Target, a putative transcriptional regulator from Deinococcus: MPTSTRAAGTNRKRPRHPIDHSARLGRVVQRLREEQEMSQETLADLAGIDRTYVSMLERGLHRVSLELAAAVAGAFDLTLTQLMERVDREPKVKVKPARRAQTKSPS

Starting nanobody, numbered sequentially along its chain: QVQLVESGGGLVQAGGSLRLSCAASESILSFKFIGWFRQAPGPEREFVATINISSGRLYYRNSVKGRFTISRDNAKNTVYLQMNNMKPEDTAVYYCAARVPDPTVPGLFKTYWGQGTQVTVSS

Computed backbone of the complex, before any changes:
């Protein structure tokens, strides 16, 4: 993510679109699961979480706690660090830069 | 602390069969799941098969469905992996793994691993 600062004061409980790191984590987890030939139910059981959370996580629609990320990493026999390294290498979610274009409005 | 001991590995010809056993040091009825992973030459362990203890549901890696069968004997605290129609790509160290609720921290689990047993499939 470029170094732009967040606008102050607004916290939405659930973003309408996947946020960048959530979307990147979701794609990484889906790829790992498919490489392991697991169903979402299998991953959910191995990580000790509900299948609904796996579905939302893979779609980038879930805010992921450290505990959940660690459990998912463990299902693939990865440390949390190893999982996050893959997330950092995942391409960022595309953002429409023209919305913050050449005006200096807060956003 | 749960101990898991695998046995039954060895050398088998392609198309042959082996049965792996994993004996747990305590009742498997208390586990969340128990099953098998494998590590071929390469960096990562692969999921093979698992049993969800409470539901009884069985899960398999797609490439082993129809060839491998996971089963259990609760009285012996033992889980088995029957491997039929084996292929060279099944060559790996096979590990038993169990996920057990952590009695000291509600909502957390610990995963215990066995020492592994070598399975080699010759062509």
């Amino acid at each position: 993510m470029p170094t732009s600062t967040r606008a102050a004061g607004t916290n939405r409980k659930r973003p309408r679109h996947p946020i960048d790191h959530s979307a990147r984590l979701g794609r990484v987890v889906q790829r790992l699961r498919e490489e392991q030939e697991m169903s979402q139910e299998t991953l959910a059981d191995l990580a000790g979480i509900d299948r609904t959370y796996v579905s939302m996580l893979e779609r980038g629609l879930h805010r992921v706690s450290l505990e959940l990320a660690a459990a998912v990493a463990g299902a693939f026999d990865l440390t949390l660090t190893q999982l996050m390294e893959r997330v950092d290498r995942e391409p960022k979610v595309k953002v429409k830069p023209a919305r913050r274009a050449q005006t200096k409005s807060p956003s | 602390q749960v101990q898991l001991v695998e046995s039954g590995g060895g050398l088998v010809q392609a198309g042959g069969s082996l049965r792996l056993s994993c004996a747990a040091s305590e009742s498997i009825l208390s586990f969340k799941f128990i099953g098998w992973f494998r590590q071929a030459p390469g960096p990562e362990r692969e999921f093979v098969a698992t049993i969800n203890i409470s539901s009884g549901r069985l899960y398999y890696r797609n490439s082993v469905k129809g060839r491998f069968t996971i089963s259990r004997d609760n009285a012996k605290n033992t889980v088995y992996l029957q491997m039929n129609n084996m292929k060279p790509e099944d060559t790996a160290v096979y590990y038993c793994a169990a996920r057990v609720p952590d009695p000291t921290v509600p909502g957390l689990f610990k995963t215990y691993w066995g020492q592994g047993t070598q399975v080699t499939v010759s062509s």

The site comprised the target's helical residues E35, Q36, E41, T42, D45, L46, A47, A71, G74, A75 and R86, with loop residues E37, M38, G48 and D77. Initially, the binder's framework met the target around Q36 and E37, its CDR2 faced the acidic E41 and D45, and its CDR1 and CDR3 reached L46. All structures and binding effects described here came from computation rather than experiment.

## Candidate 1

Mutating Y to G at position 59, in CDR2, ranked far better than the starting design. The tyrosine had packed against target E41, T42 and D45 and hydrogen-bonded to D45, whereas glycine only grazed T42. Binder R57 gained a salt bridge to target D45, suggesting that the ring had obstructed a better arrangement. This became the current lead.

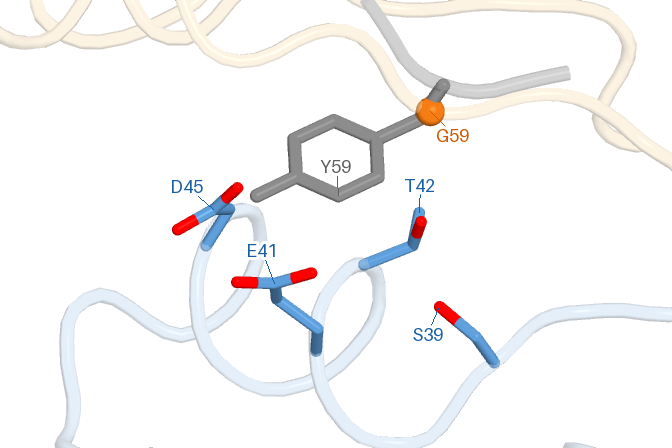
Y to G at position 59 near target E41, T42 and D45, with the old side chain gray, the new one orange and target residues blue. The close-ups each come from a single predicted structure, whose polar contacts are dashed; some don't hold up in repeat predictions, and the text doesn't count them.

## Candidate 2

F to E at position 33, in CDR1, with R to S at position 99, in CDR3, was computed to be highly unfavorable. Glutamate placed a negative charge beside target D45, and serine lost arginine's hydrogen bonds to the backbone of target L46 and G74. Either could have been responsible.

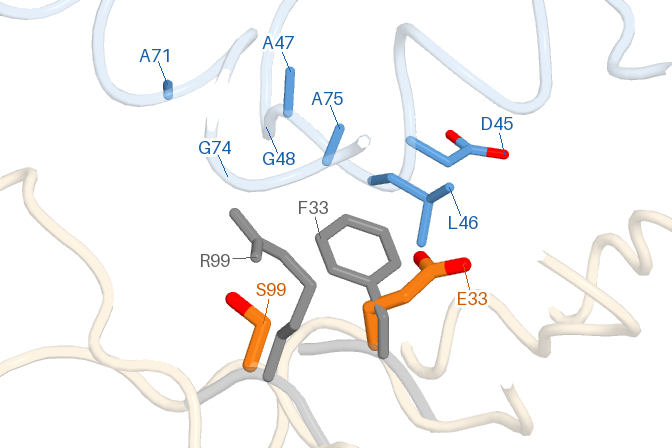
F to E at position 33 and R to S at position 99, near target D45, L46 and G74.

## Candidate 3

With G to S at position 59, the nanobody was much less likely to bind, by the model. Serine added a hydrogen bond to target T42, but packing on target D45, L46 and A71 was lost elsewhere. Even a small side chain seemed to disturb the fit.

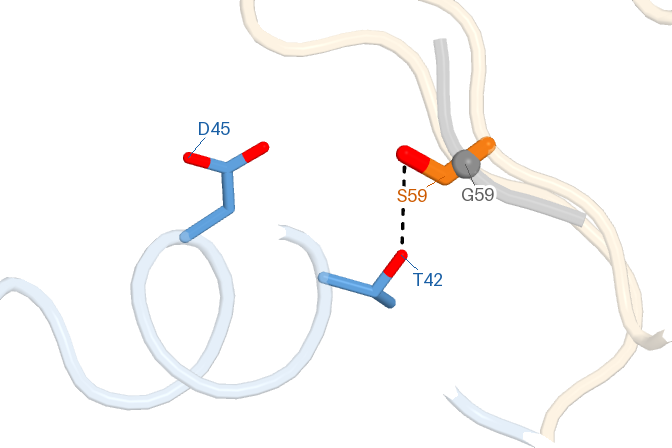
G to S at position 59, beside target T42 and D45.

## Candidate 4

Two CDR3 mutations, L to F at position 108 and Y replacing F at position 109, together ranked worse. Position 108 left target A70 and A71 and merely brushed E67, while position 109 lost target A47 and G48. The larger groups may have fitted poorly against these small residues.

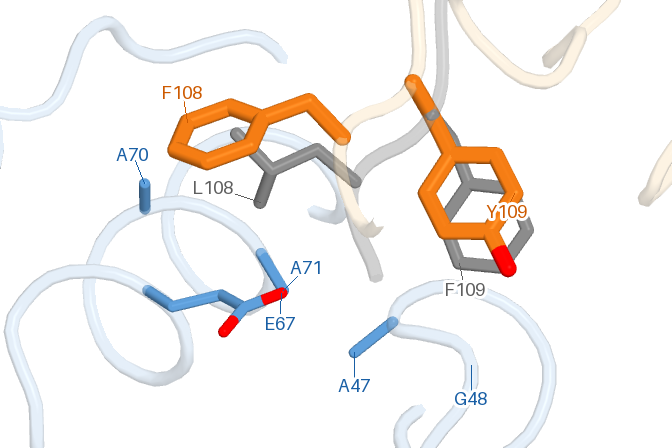
L to F at position 108 and F to Y at position 109, near target A47, G48, A70 and A71.

## Candidate 5

G to R at position 59 was expected to give a far weaker binder. The complex could not be modelled reliably, so no contacts explained the result, although it agreed with a shortage of room here.

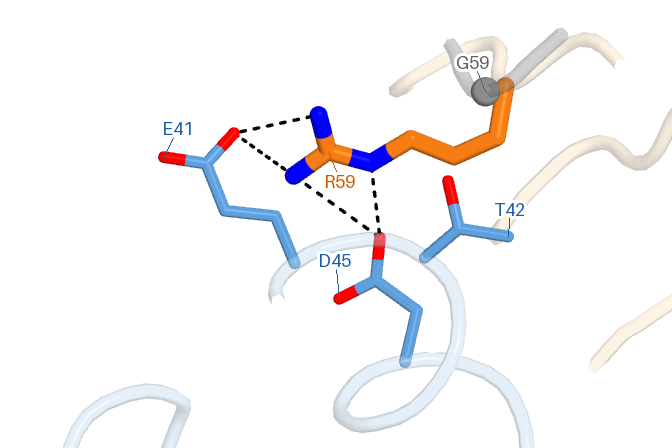
G to R at position 59, with target E41, T42 and D45.

## Candidate 6

Changing R to K at position 57, in CDR2, ranked far worse. Arginine had formed salt bridges with target E41 and D45; lysine kept only the first, and CDR3 packing also diminished. Positive charge alone was apparently insufficient without the reach to D45.

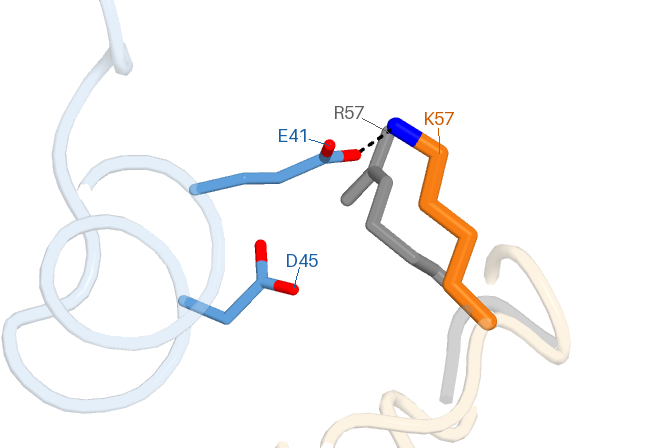
R to K at position 57, facing target E41 and D45.

## Candidate 7

R to F at position 99 was computed to be unfavorable. With no hydrogen-bond donor, the ring could not replace arginine's bonds to the backbone of target L46 and G74, and it made only marginal contact with G74.

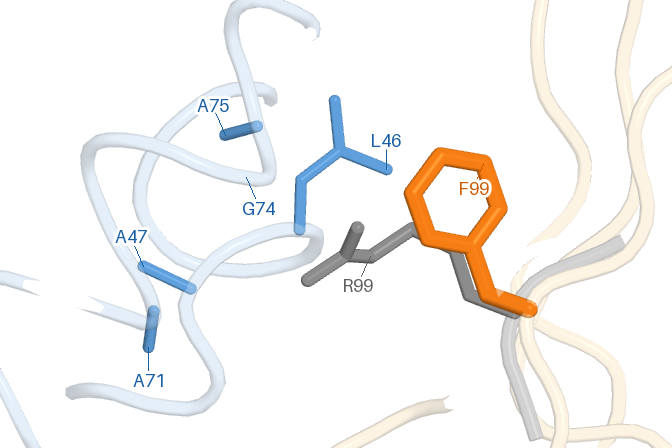
R to F at position 99, near target L46 and G74.

## Candidate 8

R to W at position 99 made binding less likely, by the model. Tryptophan preserved packing on target L46 but neither backbone hydrogen bond, suggesting that bulk could not substitute for them.

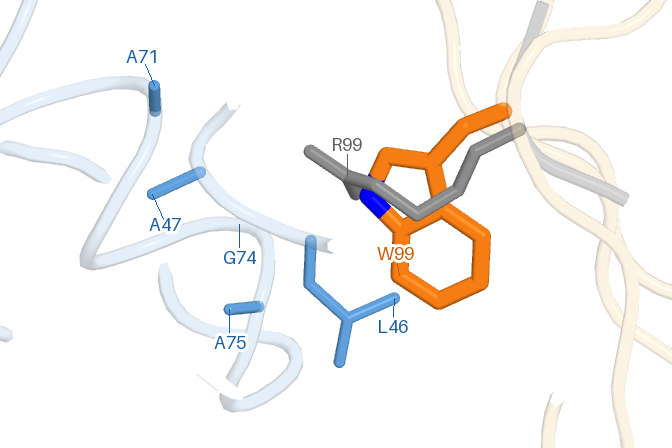
R to W at position 99, near target L46 and G74.

## Candidate 9

A weaker binder was expected from N to R at position 52, in CDR2. A salt bridge replaced asparagine's hydrogen bond to target D45, but CDR3 lost packing on target L46 and A71. The long side chain may have displaced the binder more than the charge pair repaid.

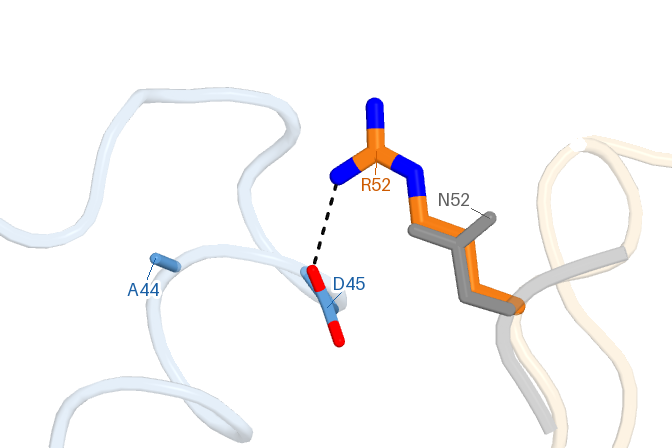
N to R at position 52, beside target A44 and D45.

## Candidate 10

R to Y at position 57 proved highly unfavorable in the computation. Tyrosine packed on target E41 and T42 and hydrogen-bonded to T42, but both salt bridges disappeared, as did the bond from binder R99 to target G74. Like lysine, it failed to engage target D45.

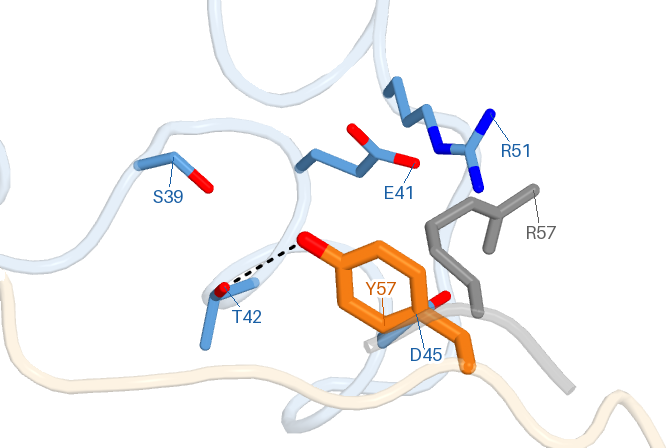
R to Y at position 57, near target E41, T42 and D45.

## Candidate 11

F to L at position 109 ranked better and became the current lead. Phenylalanine had packed on target A47 and G48, whereas leucine only skimmed target L46 and G48. The contacts did not explain the gain.

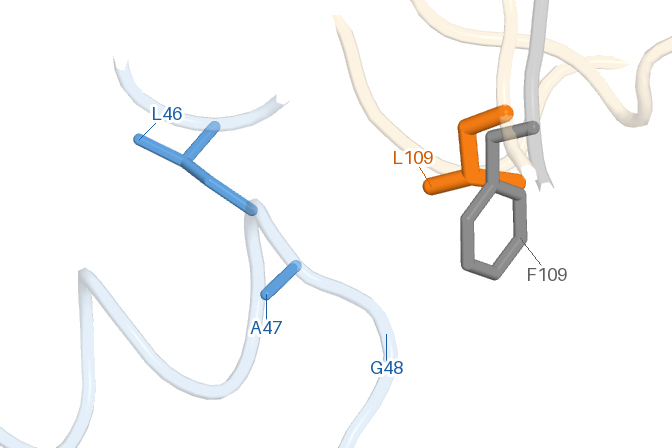
F to L at position 109, near target L46, A47 and G48.

## Candidate 12

Combining F to V at position 33 with L to V at position 108 gave what was expected to be a stronger binder. V33 retained packing on target D45 and L46, while V108 lost steady contact with the target. Framework F37 now reached target L46, though binder R57 lost its salt bridge to target E41. Smaller side chains may have permitted closer seating, but neither mutation could be credited alone. Both entered the current lead.

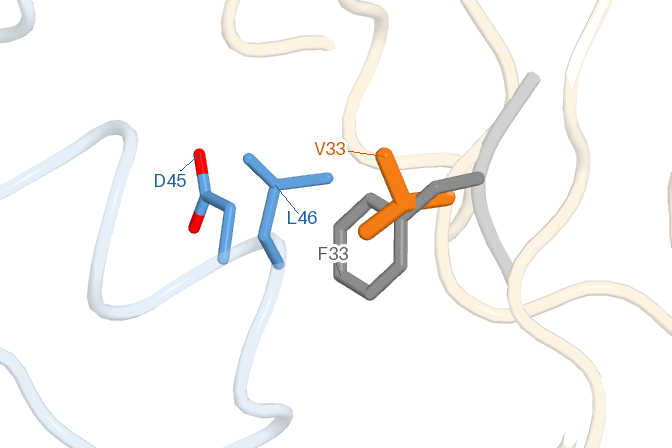
F to V at position 33, against target D45 and L46.

## Candidate 13

R to Q at position 57 left the ranking essentially unchanged, and the current lead kept arginine. Glutamine still packed on target E41 and exchanged the salt bridge to D45 for a hydrogen bond. In this background, reaching D45 seemed to matter more than charge.

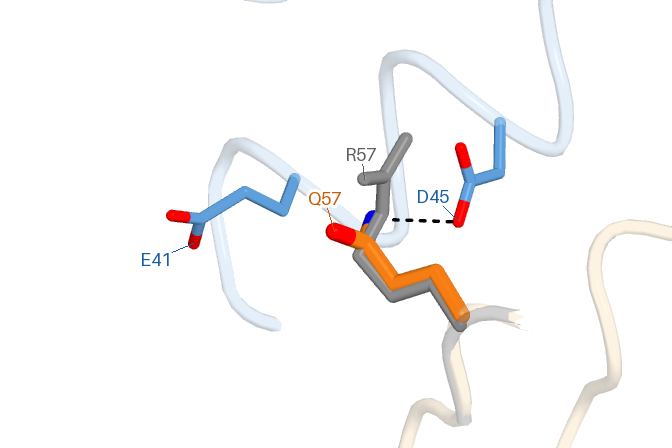
R to Q at position 57, facing target E41 and D45.

## Candidate 14

The CDR3 mutation T to L at position 111 ranked worse. Both residues scarcely contacted target G74, and binder R61 lost a hydrogen bond to the backbone of target E35. The local contacts offered no clear explanation.

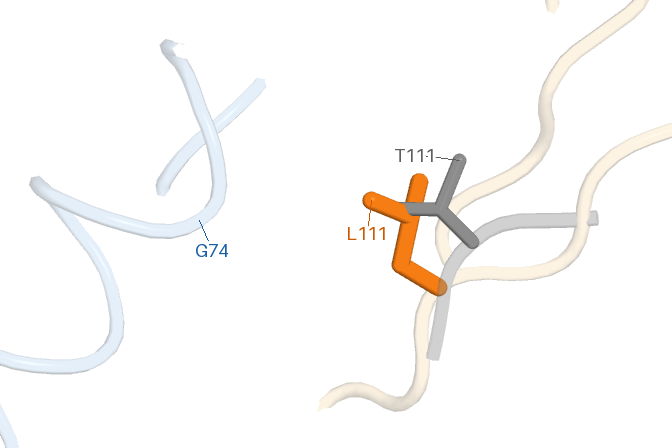
T to L at position 111, near target G74.

## Candidate 15

With R to T at position 99, binding was less likely, by the model. Threonine only grazed target L46 and, although polar, was probably too short to make arginine's backbone hydrogen bonds.

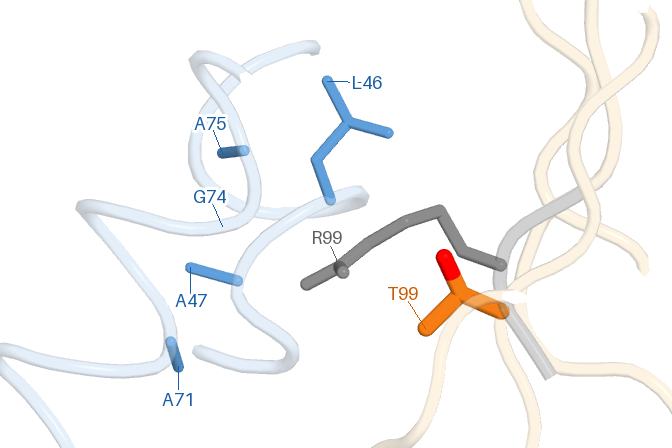
R to T at position 99, near target L46 and G74.

## Candidate 16

R to G at position 57, paired with R to F at position 99, was computed to be unfavorable. Glycine gave up target E41 and D45, while phenylalanine packed on target L46 without hydrogen bonding. A new salt bridge from binder R45 to target D77 apparently did not compensate.

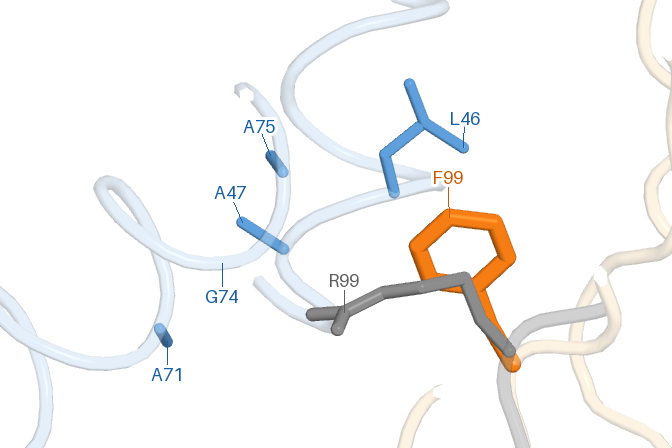
R to F at position 99, with target L46, G74 and A75.

## Candidate 17

N to Q at position 52 ranked about level with the current lead and was not retained. Glutamine packed on target D45 without the hydrogen bond, while binder R57 regained its salt bridge to target E41, perhaps offsetting the loss.

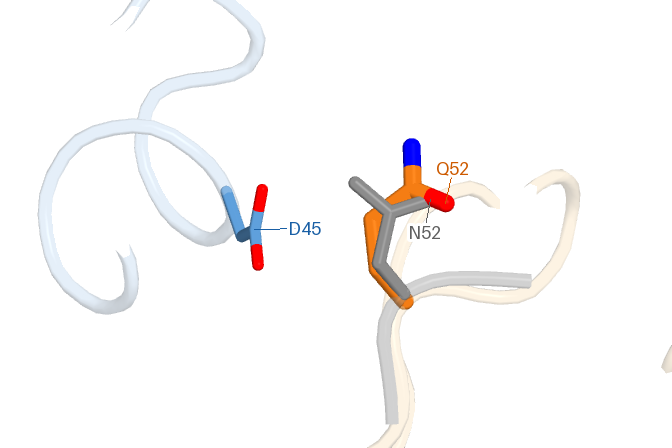
N to Q at position 52, beside target D45.

## Candidate 18

R to P at position 99 was expected to weaken binding. Proline packed on target L46, but binder V33 lost that contact. Like every replacement tried here, it lacked the hydrogen bonds to the target backbone, the likeliest shared cause.

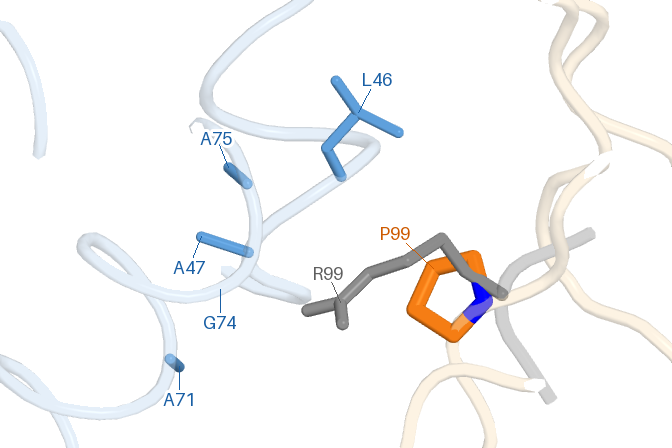
R to P at position 99, near target L46 and G74.

## The resulting design

The best design was candidate 12, which ranked far better than the start and had a confidently predicted interface. It carried F to V at position 33, Y to G at position 59, L to V at position 108 and F to L at position 109.

Final sequence: QVQLVESGGGLVQAGGSLRLSCAASESILSFKVIGWFRQAPGPEREFVATINISSGRLGYRNSVKGRFTISRDNAKNTVYLQMNNMKPEDTAVYYCAARVPDPTVPGVLKTYWGQGTQVTVSS

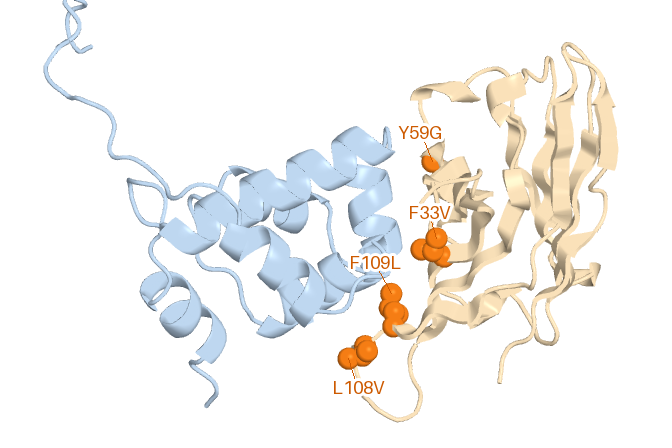
The final complex, with the target pale blue, the binder pale orange and side chains that differ from the start as orange spheres.

The predictions favored arginine at binder position 99, donating hydrogen bonds to the backbone of target L46 and G74, and a polar side chain at 57, arginine or glutamine, able to reach target D45. A neutral amide suited position 52. Binder V33, F37 and T50 enclosed target L46. Framework R45, F47, R61, N62 and S63 held the target's E35 to M38 stretch, and W113 packed on target D77, although none of these framework positions was varied.

Elsewhere the predictions favored less bulk: glycine at 59, leucine at 109, and valines at 33 and 108, tested only as a pair. They argued against a side chain at 59, replacing R99, lysine or tyrosine at 57, arginine at 52 and leucine at 111. An acid at 33 and enlarged residues at 108 and 109 were also suspect, though seen only in double mutants. A new hydrogen bond or salt bridge was not enough when packing was lost elsewhere.